Side-chain swaps in a nanobody against prefoldin subunit 4

The target was prefoldin subunit 4 from Chloropicon: MPSAPNAPQVTKEDQDQINAFGRLNNHYHEIQGKIKAKKKYSEDLEDASNELMLADGDIVKYSYGFVFVHMSEDTAEEKLTAAQEEVDQDITALEGELQDIRKNMDGLKTTLYSKFGNTINLEEE

The starting nanobody, numbered sequentially rather than by an antibody scheme, was: QVQLVESGGGLVQVGGSLRLSCVVSGSTFSDNMVGWYRQAPGKRREMVADILGSGSAFYAGSVKGRFTISRDNAKKTSYLQMNNVKPEDTGVYYCRLWAQGSYWGQGTQVTVSS

The two are predicted to dock like this:
Amino acid sequence: MPSAPNAPQVTKEDQDQINAFGRLNNHYHEIQGKIKAKKKYSEDLEDASNELMLADGDIVKYSYGFVFVHMSEDTAEEKLTAAQEEVDQDITALEGELQDIRKNMDGLKTTLYSKFGNTINLEEE
Amino acid sequence: QVQLVESGGGLVQVGGSLRLSCVVSGSTFSDNMVGWYRQAPGKRREMVADILGSGSAFYAGSVKGRFTISRDNAKKTSYLQMNNVKPEDTGVYYCRLWAQGSYWGQGTQVTVSS
Repeated sequence: MPSAPNAPQVTKEDQDQINAFGRLNNHYHEIQGKIKAKKKYSEDLEDASNELMLADGDIVKYSYGFVFVHMSEDTAEEKLTAAQEEVDQDITALEGELQDIRKNMDGLKTTLYSKFGNTINLEEE
Repeated sequence: QVQLVESGGGLVQVGGSLRLSCVVSGSTFSDNMVGWYRQAPGKRREMVADILGSGSAFYAGSVKGRFTISRDNAKKTSYLQMNNVKPEDTGVYYCRLWAQGSYWGQGTQVTVSS
């Protein structure tokens, strides 16, 4: 508790802003997690593409989750290329969402710290 | 000058559906988070849902799965679709625009009858 007879009084508007910041912060971390997972998947697709280049023969195994499917090298390359394009689009969309969240959080942070200074601490991690 | 006008309130039976609208003028709208809040008689105004310019939506636990917030940036309008309404959903519903300050509408009454 701040010992603050001179501290600004927290209004309902201020509490709404603090609560909105918290909701946005939680979502920010969710989106970061999704981006990290998508980037890991993108790395796995690149590794699979490299293994395809080293494959011997006309038929290779392609993973669909926990299931392997035999297919021609040309078909496997088409599927890996399509998957890479999809994951890149997903990452781009998620990064846009992350920037939107950050913009809103920064605005709330500026407003709240302008009023309260160091009497508050907005938890981001 | 920024103005927000809610509409679509009224009487709805328990388990029914209602769609609220909030039309915003005097703002670019597309860059601003929009919120819906509600206030029952004798209670504090509470957050119901928020939606970012990007379309990402957030919900209070009491309405998640039943209500859907959306926006049409071209029409500068936000919608709150209320499904499977309950008596505790009764109250005045306000929309809110988060800009360089907060702007509120005048509210629209929703009454859930049993």

All the structures and outcomes here were predicted by a model, and none was measured at the bench.

Per the model, binding after M33N/F58T fell far below that of the starting design. The binder's Phe58, in CDR2, had rested against target Leu24 and His27, while Met33, in CDR1, had grazed target Ala20, Leu24 and Asn104. The mutant could not be placed reliably. Two smaller, polar side chains probably covered Leu24 poorly, but I could not divide the blame between them.

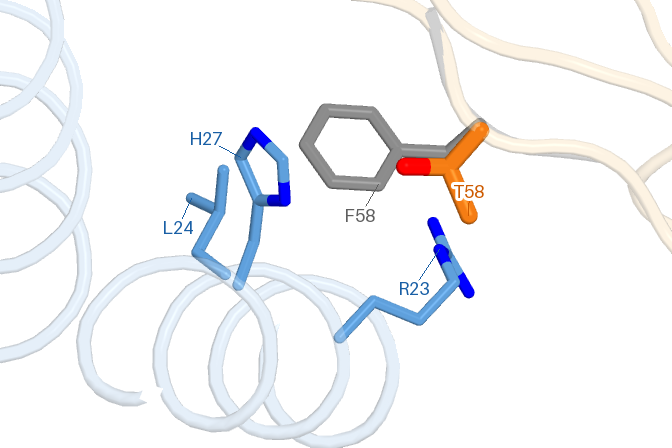
F58T laid onto the earlier pose beside target Arg23, Leu24 and His27, with the old side chain gray, the new one orange and target residues blue. Dashes in these pictures mark polar contacts in a single prediction; the text follows the consensus of the predictions, so the two can differ.

The binder was altered by Q100P, and its predicted grip stayed about as it was. Neither glutamine nor proline at this CDR3 position made a lasting contact with the target, so there was apparently little to lose. The starting design was kept.

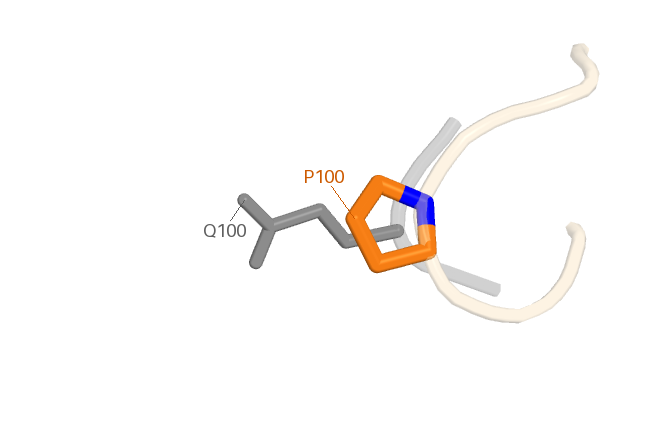
Q100P, with no target residue near enough to be drawn.

In this model, D50R/R96F appeared to leave the binder far worse at binding the target. Asp50 in CDR2 had formed a salt bridge with target Arg23, and Arg96 in CDR3 had paired with target Glu13 and Asp16. No dependable pose emerged. The likely trouble was charge, since one swap set an arginine opposite an arginine and the other took a positive partner away from two acids.

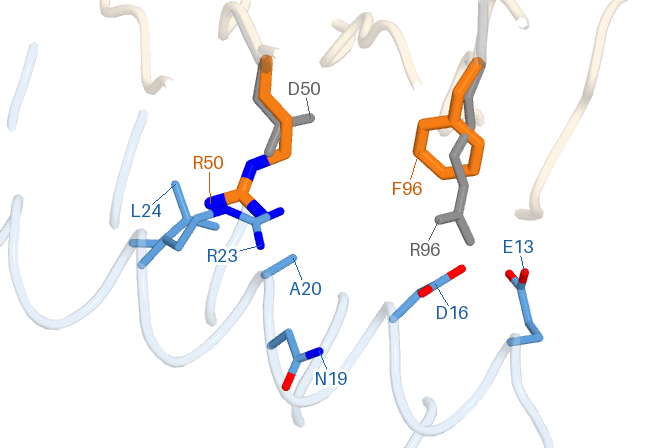
D50R/R96F laid onto the earlier pose, with target Glu13, Asp16 and Arg23 among the residues drawn.

Modelled binding after D31S/G53A moved neither up nor down to speak of, relative to the starting design. In CDR1, Asp31 had made a salt bridge to target Lys103, and serine held the same lysine through a backbone hydrogen bond, which may have compensated. Ala53 in CDR2 only brushed target Asp100, as glycine had. Neither swap was retained.

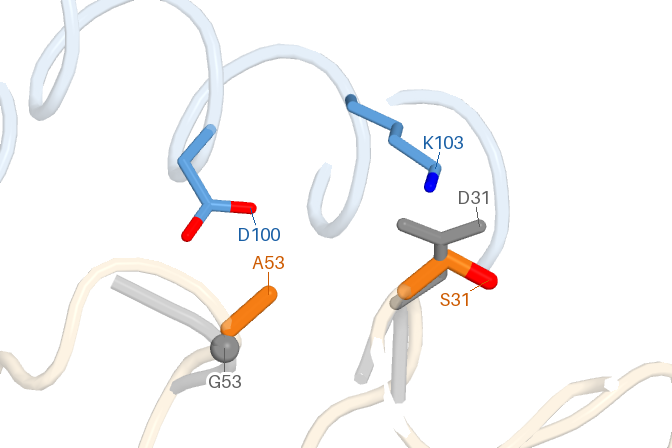
D31S/G53A beside target Asp100 and Lys103.

The swaps S56R/S102Y loosened the predicted grip. In CDR2, Arg56 replaced serine's hydrogen bond to target Glu97 with a salt bridge and reached target Ile31. In CDR3, Tyr102 lay against target Glu13 and Gln17 but gave up serine's hydrogen bond to Glu13. Elsewhere, binder Trp104 gained a hydrogen bond to that glutamate, and binder Leu52 came away from target Leu24. The new contacts perhaps did not repay the lost ones, and the pair was dropped.

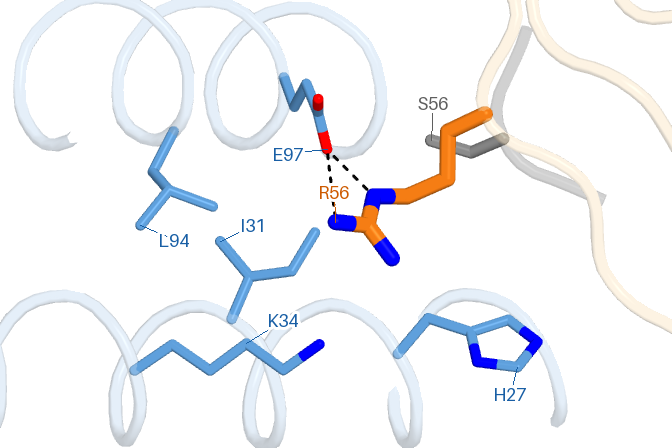
S56R with target His27, Ile31, Lys34, Leu94 and Glu97.

S102H appeared to leave the binder no better or worse at binding in this model. Histidine preserved the hydrogen bond to target Glu13 and added packing against Glu13 and Gln17. Extra contact with this polar patch seemed to be worth little, and serine stayed.

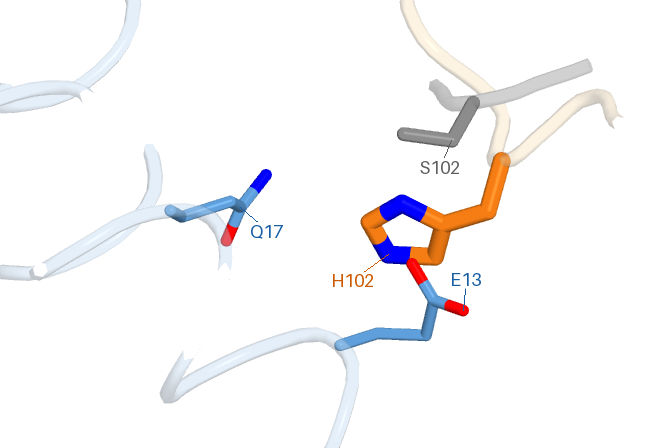
S102H beside target Glu13 and Gln17.

Per the model, binding after L52F/R96H dropped steeply from that of the starting design. Leu52 in CDR2 had nestled among target Leu24, Asp100 and Ile101, where a rigid ring might not fit. Histidine at binder position 96, shorter than arginine and mostly uncharged, would be a weak partner for target Glu13 and Asp16. Either could have been responsible, and there was no trustworthy pose to consult.

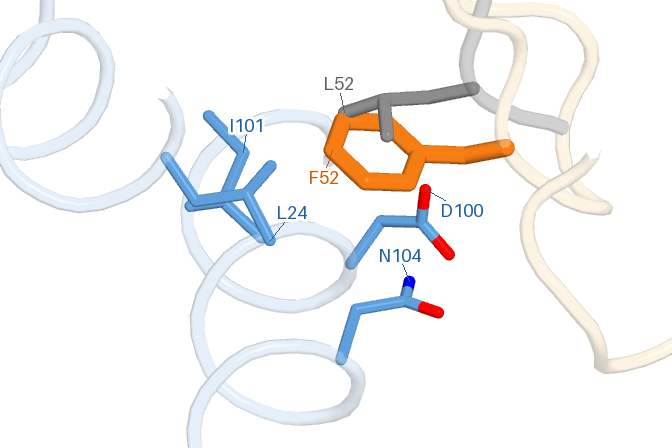
L52F with target Leu24, Asp100, Ile101 and Asn104.

The binder was altered by M33L/L52V, and its computed hold was thereby greatly weakened. Both original side chains had touched target Leu24, Met33 lightly and Leu52 more fully. Although the replacements were still hydrophobic, the model found no convincing placement. I took this to suggest that reach and shape mattered at one or both positions, since valine is shorter than leucine and leucine is less pliable than methionine.

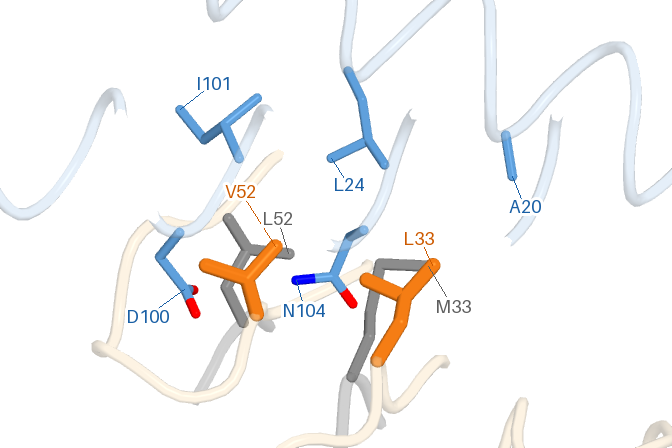
M33L/L52V with target Ala20, Leu24, Asp100, Ile101 and Asn104.

In this model, M33N/G53N appeared to make the nanobody a poorer binder. It adopted a different pose, in which binder Asn33 packed against and hydrogen-bonded to target Glu46, outside the original site, while binder Asn53 had no stable partner. Neither mutant carrying Asn33 had clearly held the original pose, which hinted that methionine helped to seat the binder, though each had a second swap. The starting design remained the best design so far.

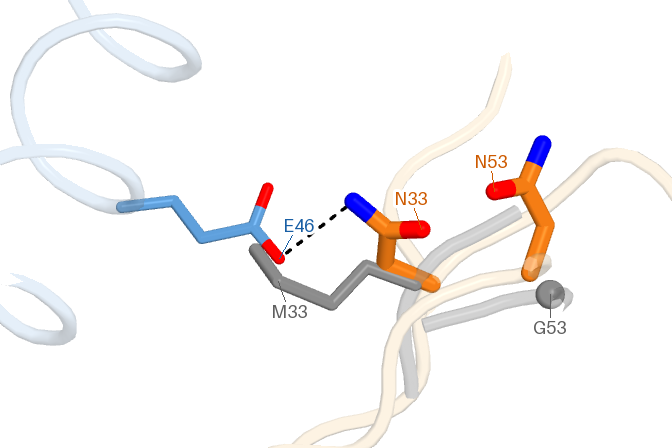
M33N/G53N near target Glu46, with the old binder laid onto the new pose.

Predicted binding after G53Y/Q100P moved upward from the starting design. Where the binder's Gly53 had only skimmed target Asp100, Tyr53 made a backbone hydrogen bond to it. The binder's Pro100 had no persistent contact. Because Q100P alone had changed little, the gain probably came from position 53, though the two might have cooperated. This mutant became the best design so far, and both swaps were carried forward.

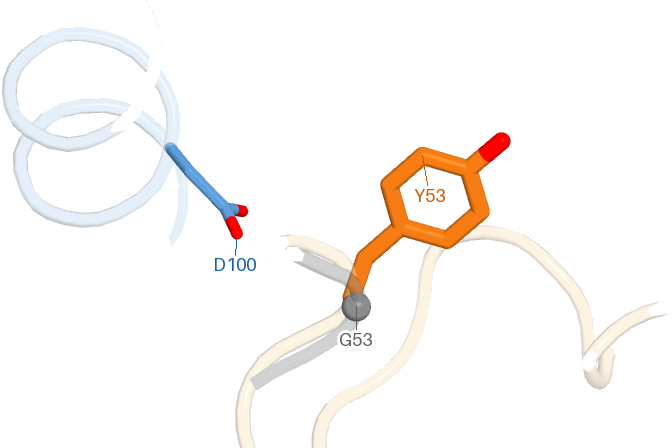
G53Y beside target Asp100.

That design was altered by S102R, which left its modelled grip much as it was. Arginine might have been expected to pair with target Glu13, but it found no steady partner, and serine's hydrogen bond was gone. Binder Arg96 also stopped packing against target Asp16. The hydrogen bond from position 102 thus looked dispensable, but the swap offered no advantage and was not kept.

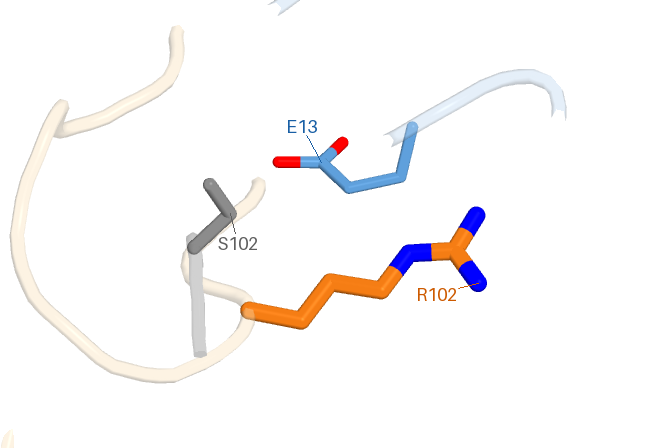
S102R beside target Glu13.

In this model, Y53N appeared to bind no better or worse than the best design so far. Asparagine made the same backbone hydrogen bond to target Asp100, and binder Trp104 picked up a hydrogen bond to target Glu13. This suggested that the backbone contact mattered more at position 53 than the aromatic ring did. Tyr53 stayed in place.

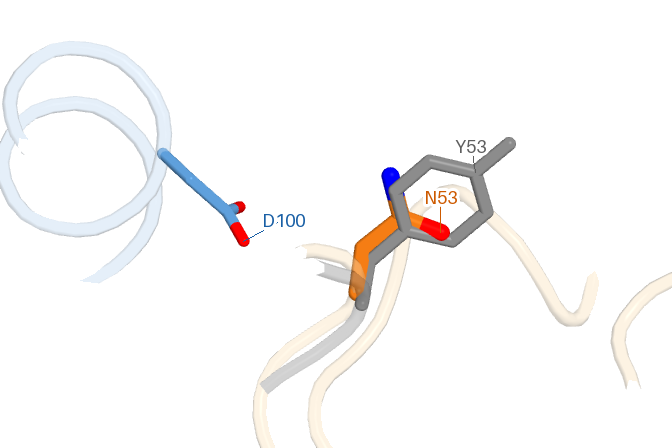
Y53N beside target Asp100.

Per the model, binding after P100S stayed about level with the best design so far. Serine, like proline and glutamine before it, did not engage the target consistently from this CDR3 position. Proline was retained, although its rigidity did not seem essential.

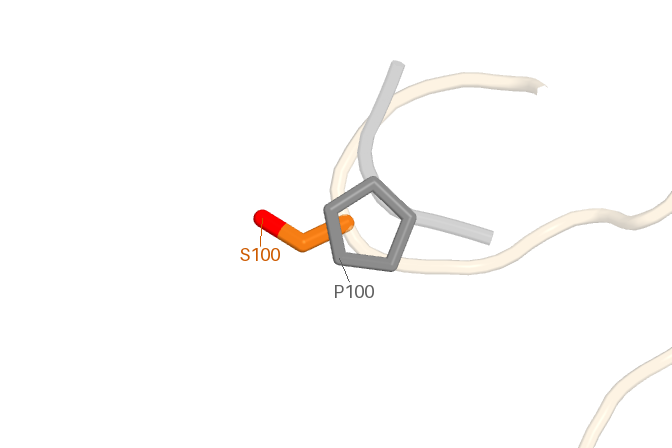
P100S, with no target residue within drawing distance.

The binder was altered by F58D/R96Y, and its predicted grip slackened severely. Binder Phe58 had covered target Arg23, Leu24 and His27, whereas aspartate offered only a salt bridge to Arg23. Binder Tyr96 kept none of arginine's contacts with target Glu13 and Asp16. Meanwhile, binder Ser102 shifted its hydrogen bond from target Glu13 to Gln17, and binder Met33 gained a backbone hydrogen bond to target Asn104. These were apparently poor substitutes for the aromatic packing and charge pairing lost together, and the mutant was set aside.

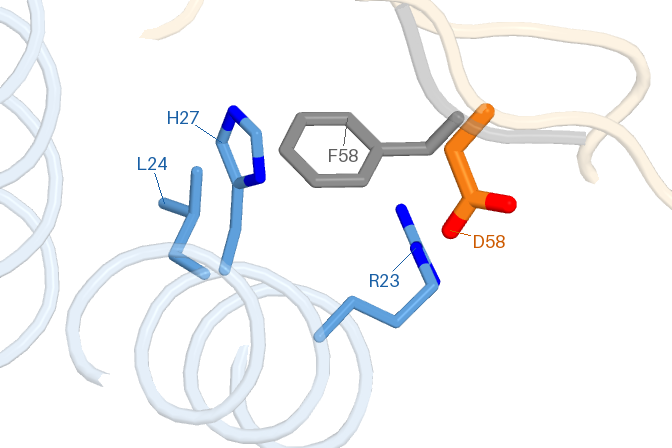
F58D with target Arg23, Leu24 and His27.

In this model, W98Y appeared to leave the binder better at binding the target. Trp98 in CDR3 had spread across target Asp16, Gln17, Ala20 and Leu108, while tyrosine sat against Ala20 alone. Binder Arg96 also lost its packing and salt bridge with target Asp16, and binder Met33 gained a backbone hydrogen bond to target Asn104. The smaller ring may have let the binder settle more comfortably, but the contacts, mostly losses, did not really explain the gain. Tyr98 joined the best design so far.

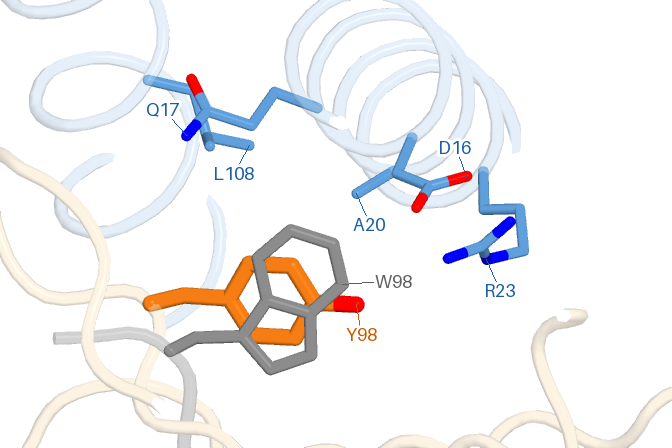
W98Y with target Asp16, Gln17, Ala20, Arg23 and Leu108.

Computed binding after G101R moved downward from that design. Gly101 in CDR3 had made glancing contact with target Gln17 and Thr111, and arginine merely brushed Thr111. So small a difference said little about the cause. Possibly the loop needed glycine's backbone freedom or lacked room for a long side chain. Glycine was kept.

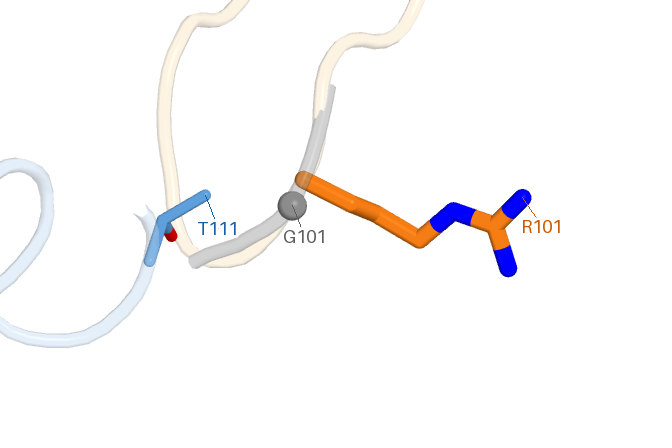
G101R beside target Thr111.

The binder was altered in CDR2 by S54T/S56F, and its predicted grip was thereby tightened. Thr54 preserved serine's packing and its backbone and side-chain hydrogen bonds with target Asp100. Phe56 gave up a hydrogen bond to target Glu97 and leaned on target His27, which binder Phe58 also touched, while binder Leu52 lost its packing against target Asn104. More aromatic cover for the histidine was a plausible explanation, but threonine might also have steadied the loop, and neither swap was tried alone. Both were carried forward.

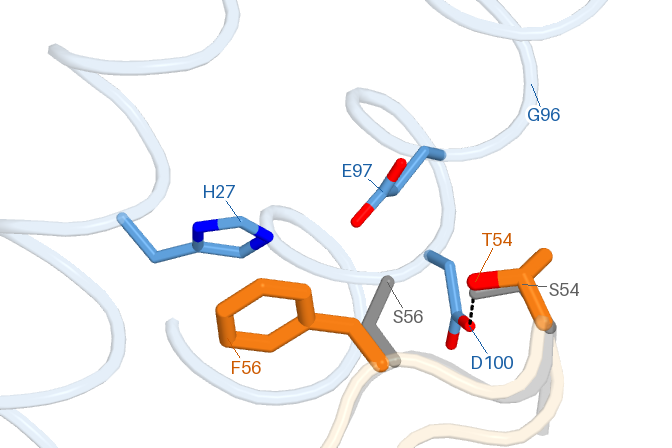
S54T/S56F with target His27, Gly96, Glu97 and Asp100.

In this model, F56L/P100G appeared to leave the binder much worse at binding than the best design so far. Binder Leu56 still met target His27, and both it and binder Leu52 now packed against target Ile101. Binder Gly100 grazed target Thr111, as proline by then did. Farther off, binder Asn32 lost a hydrogen bond to target Lys103, and the framework's Arg45 lost a salt bridge to target Glu13. Removing the ring or making CDR3 more flexible may have shifted the whole binder, but I could not tell which. Neither swap was kept.

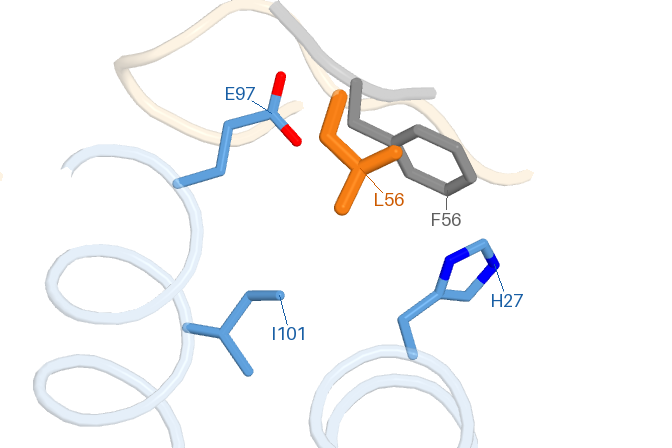
F56L with target His27, Glu97 and Ile101.

Per the model, binding after F58D fell far below the best design so far. The ring's packing against target Arg23, Leu24 and His27 was reduced to a faint touch on Arg23, this time without a salt bridge, and binder Asn32 lost its hydrogen bond to target Lys103. This single swap isolated position 58 and agreed with both double mutants that had removed Phe58. The patch seemed to need a broad nonpolar face, even with an arginine close by.

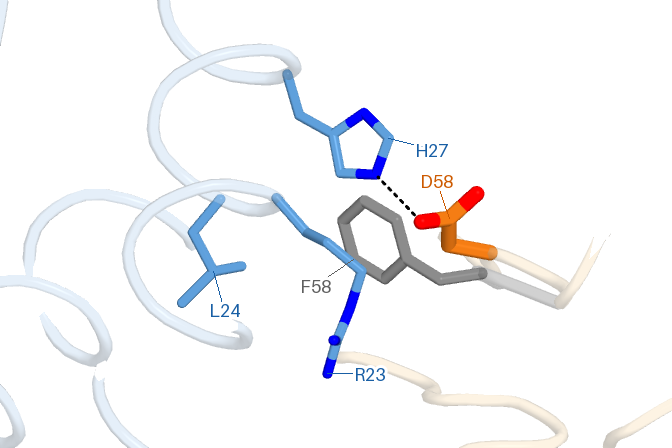
F58D beside target Arg23, Leu24 and His27.

The best design overall carried G53Y/S54T/S56F/W98Y/Q100P. It was predicted to bind far better than the starting nanobody, and its interface was modelled with confidence. Its sequence was: QVQLVESGGGLVQVGGSLRLSCVVSGSTFSDNMVGWYRQAPGKRREMVADILYTGFAFYAGSVKGRFTISRDNAKKTSYLQMNNVKPEDTGVYYCRLYAPGSYWGQGTQVTVSS

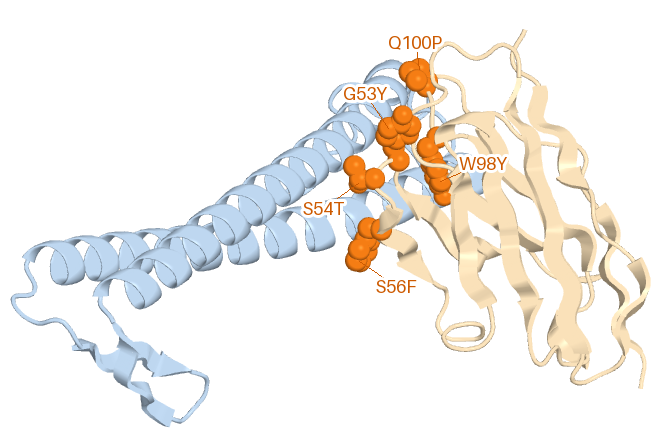
The whole final complex, with the target pale blue, the binder pale orange and the side chains that differ from the start as orange spheres.

Taken together, the predictions favored a binder that covered the target's helical surface around Leu24 and His27 with well-fitted nonpolar side chains. The clearest case was the binder's Phe58. Its Leu52 and Met33 also looked worth keeping, as did Phe56 alongside Thr54, although the evidence for these came only from paired swaps. At target Asp100, the predictions favored hydrogen bonds from CDR2, with a small hydroxyl side chain at position 54 and a backbone contact at position 53 that either tyrosine or asparagine could supply. Over target Ala20, they preferred tyrosine to tryptophan at binder position 98.

Around that center, the favored design matched the target's charges. Binder Asp50 faced target Arg23, binder Arg96 faced target Glu13, and binder Arg45 paired with target Glu13 and Asp16. There was more latitude at binder position 31, which accepted serine, at 102, which accepted histidine or arginine, and at 100, which accepted glutamine, proline or serine. The predictions argued directly against aspartate at binder position 58 and arginine at 101. With the caution due to double mutants, they also argued against replacing the binder's Arg96, reversing the charge of Asp50, reshaping Met33 or Leu52, and introducing S56R/S102Y or F56L/P100G.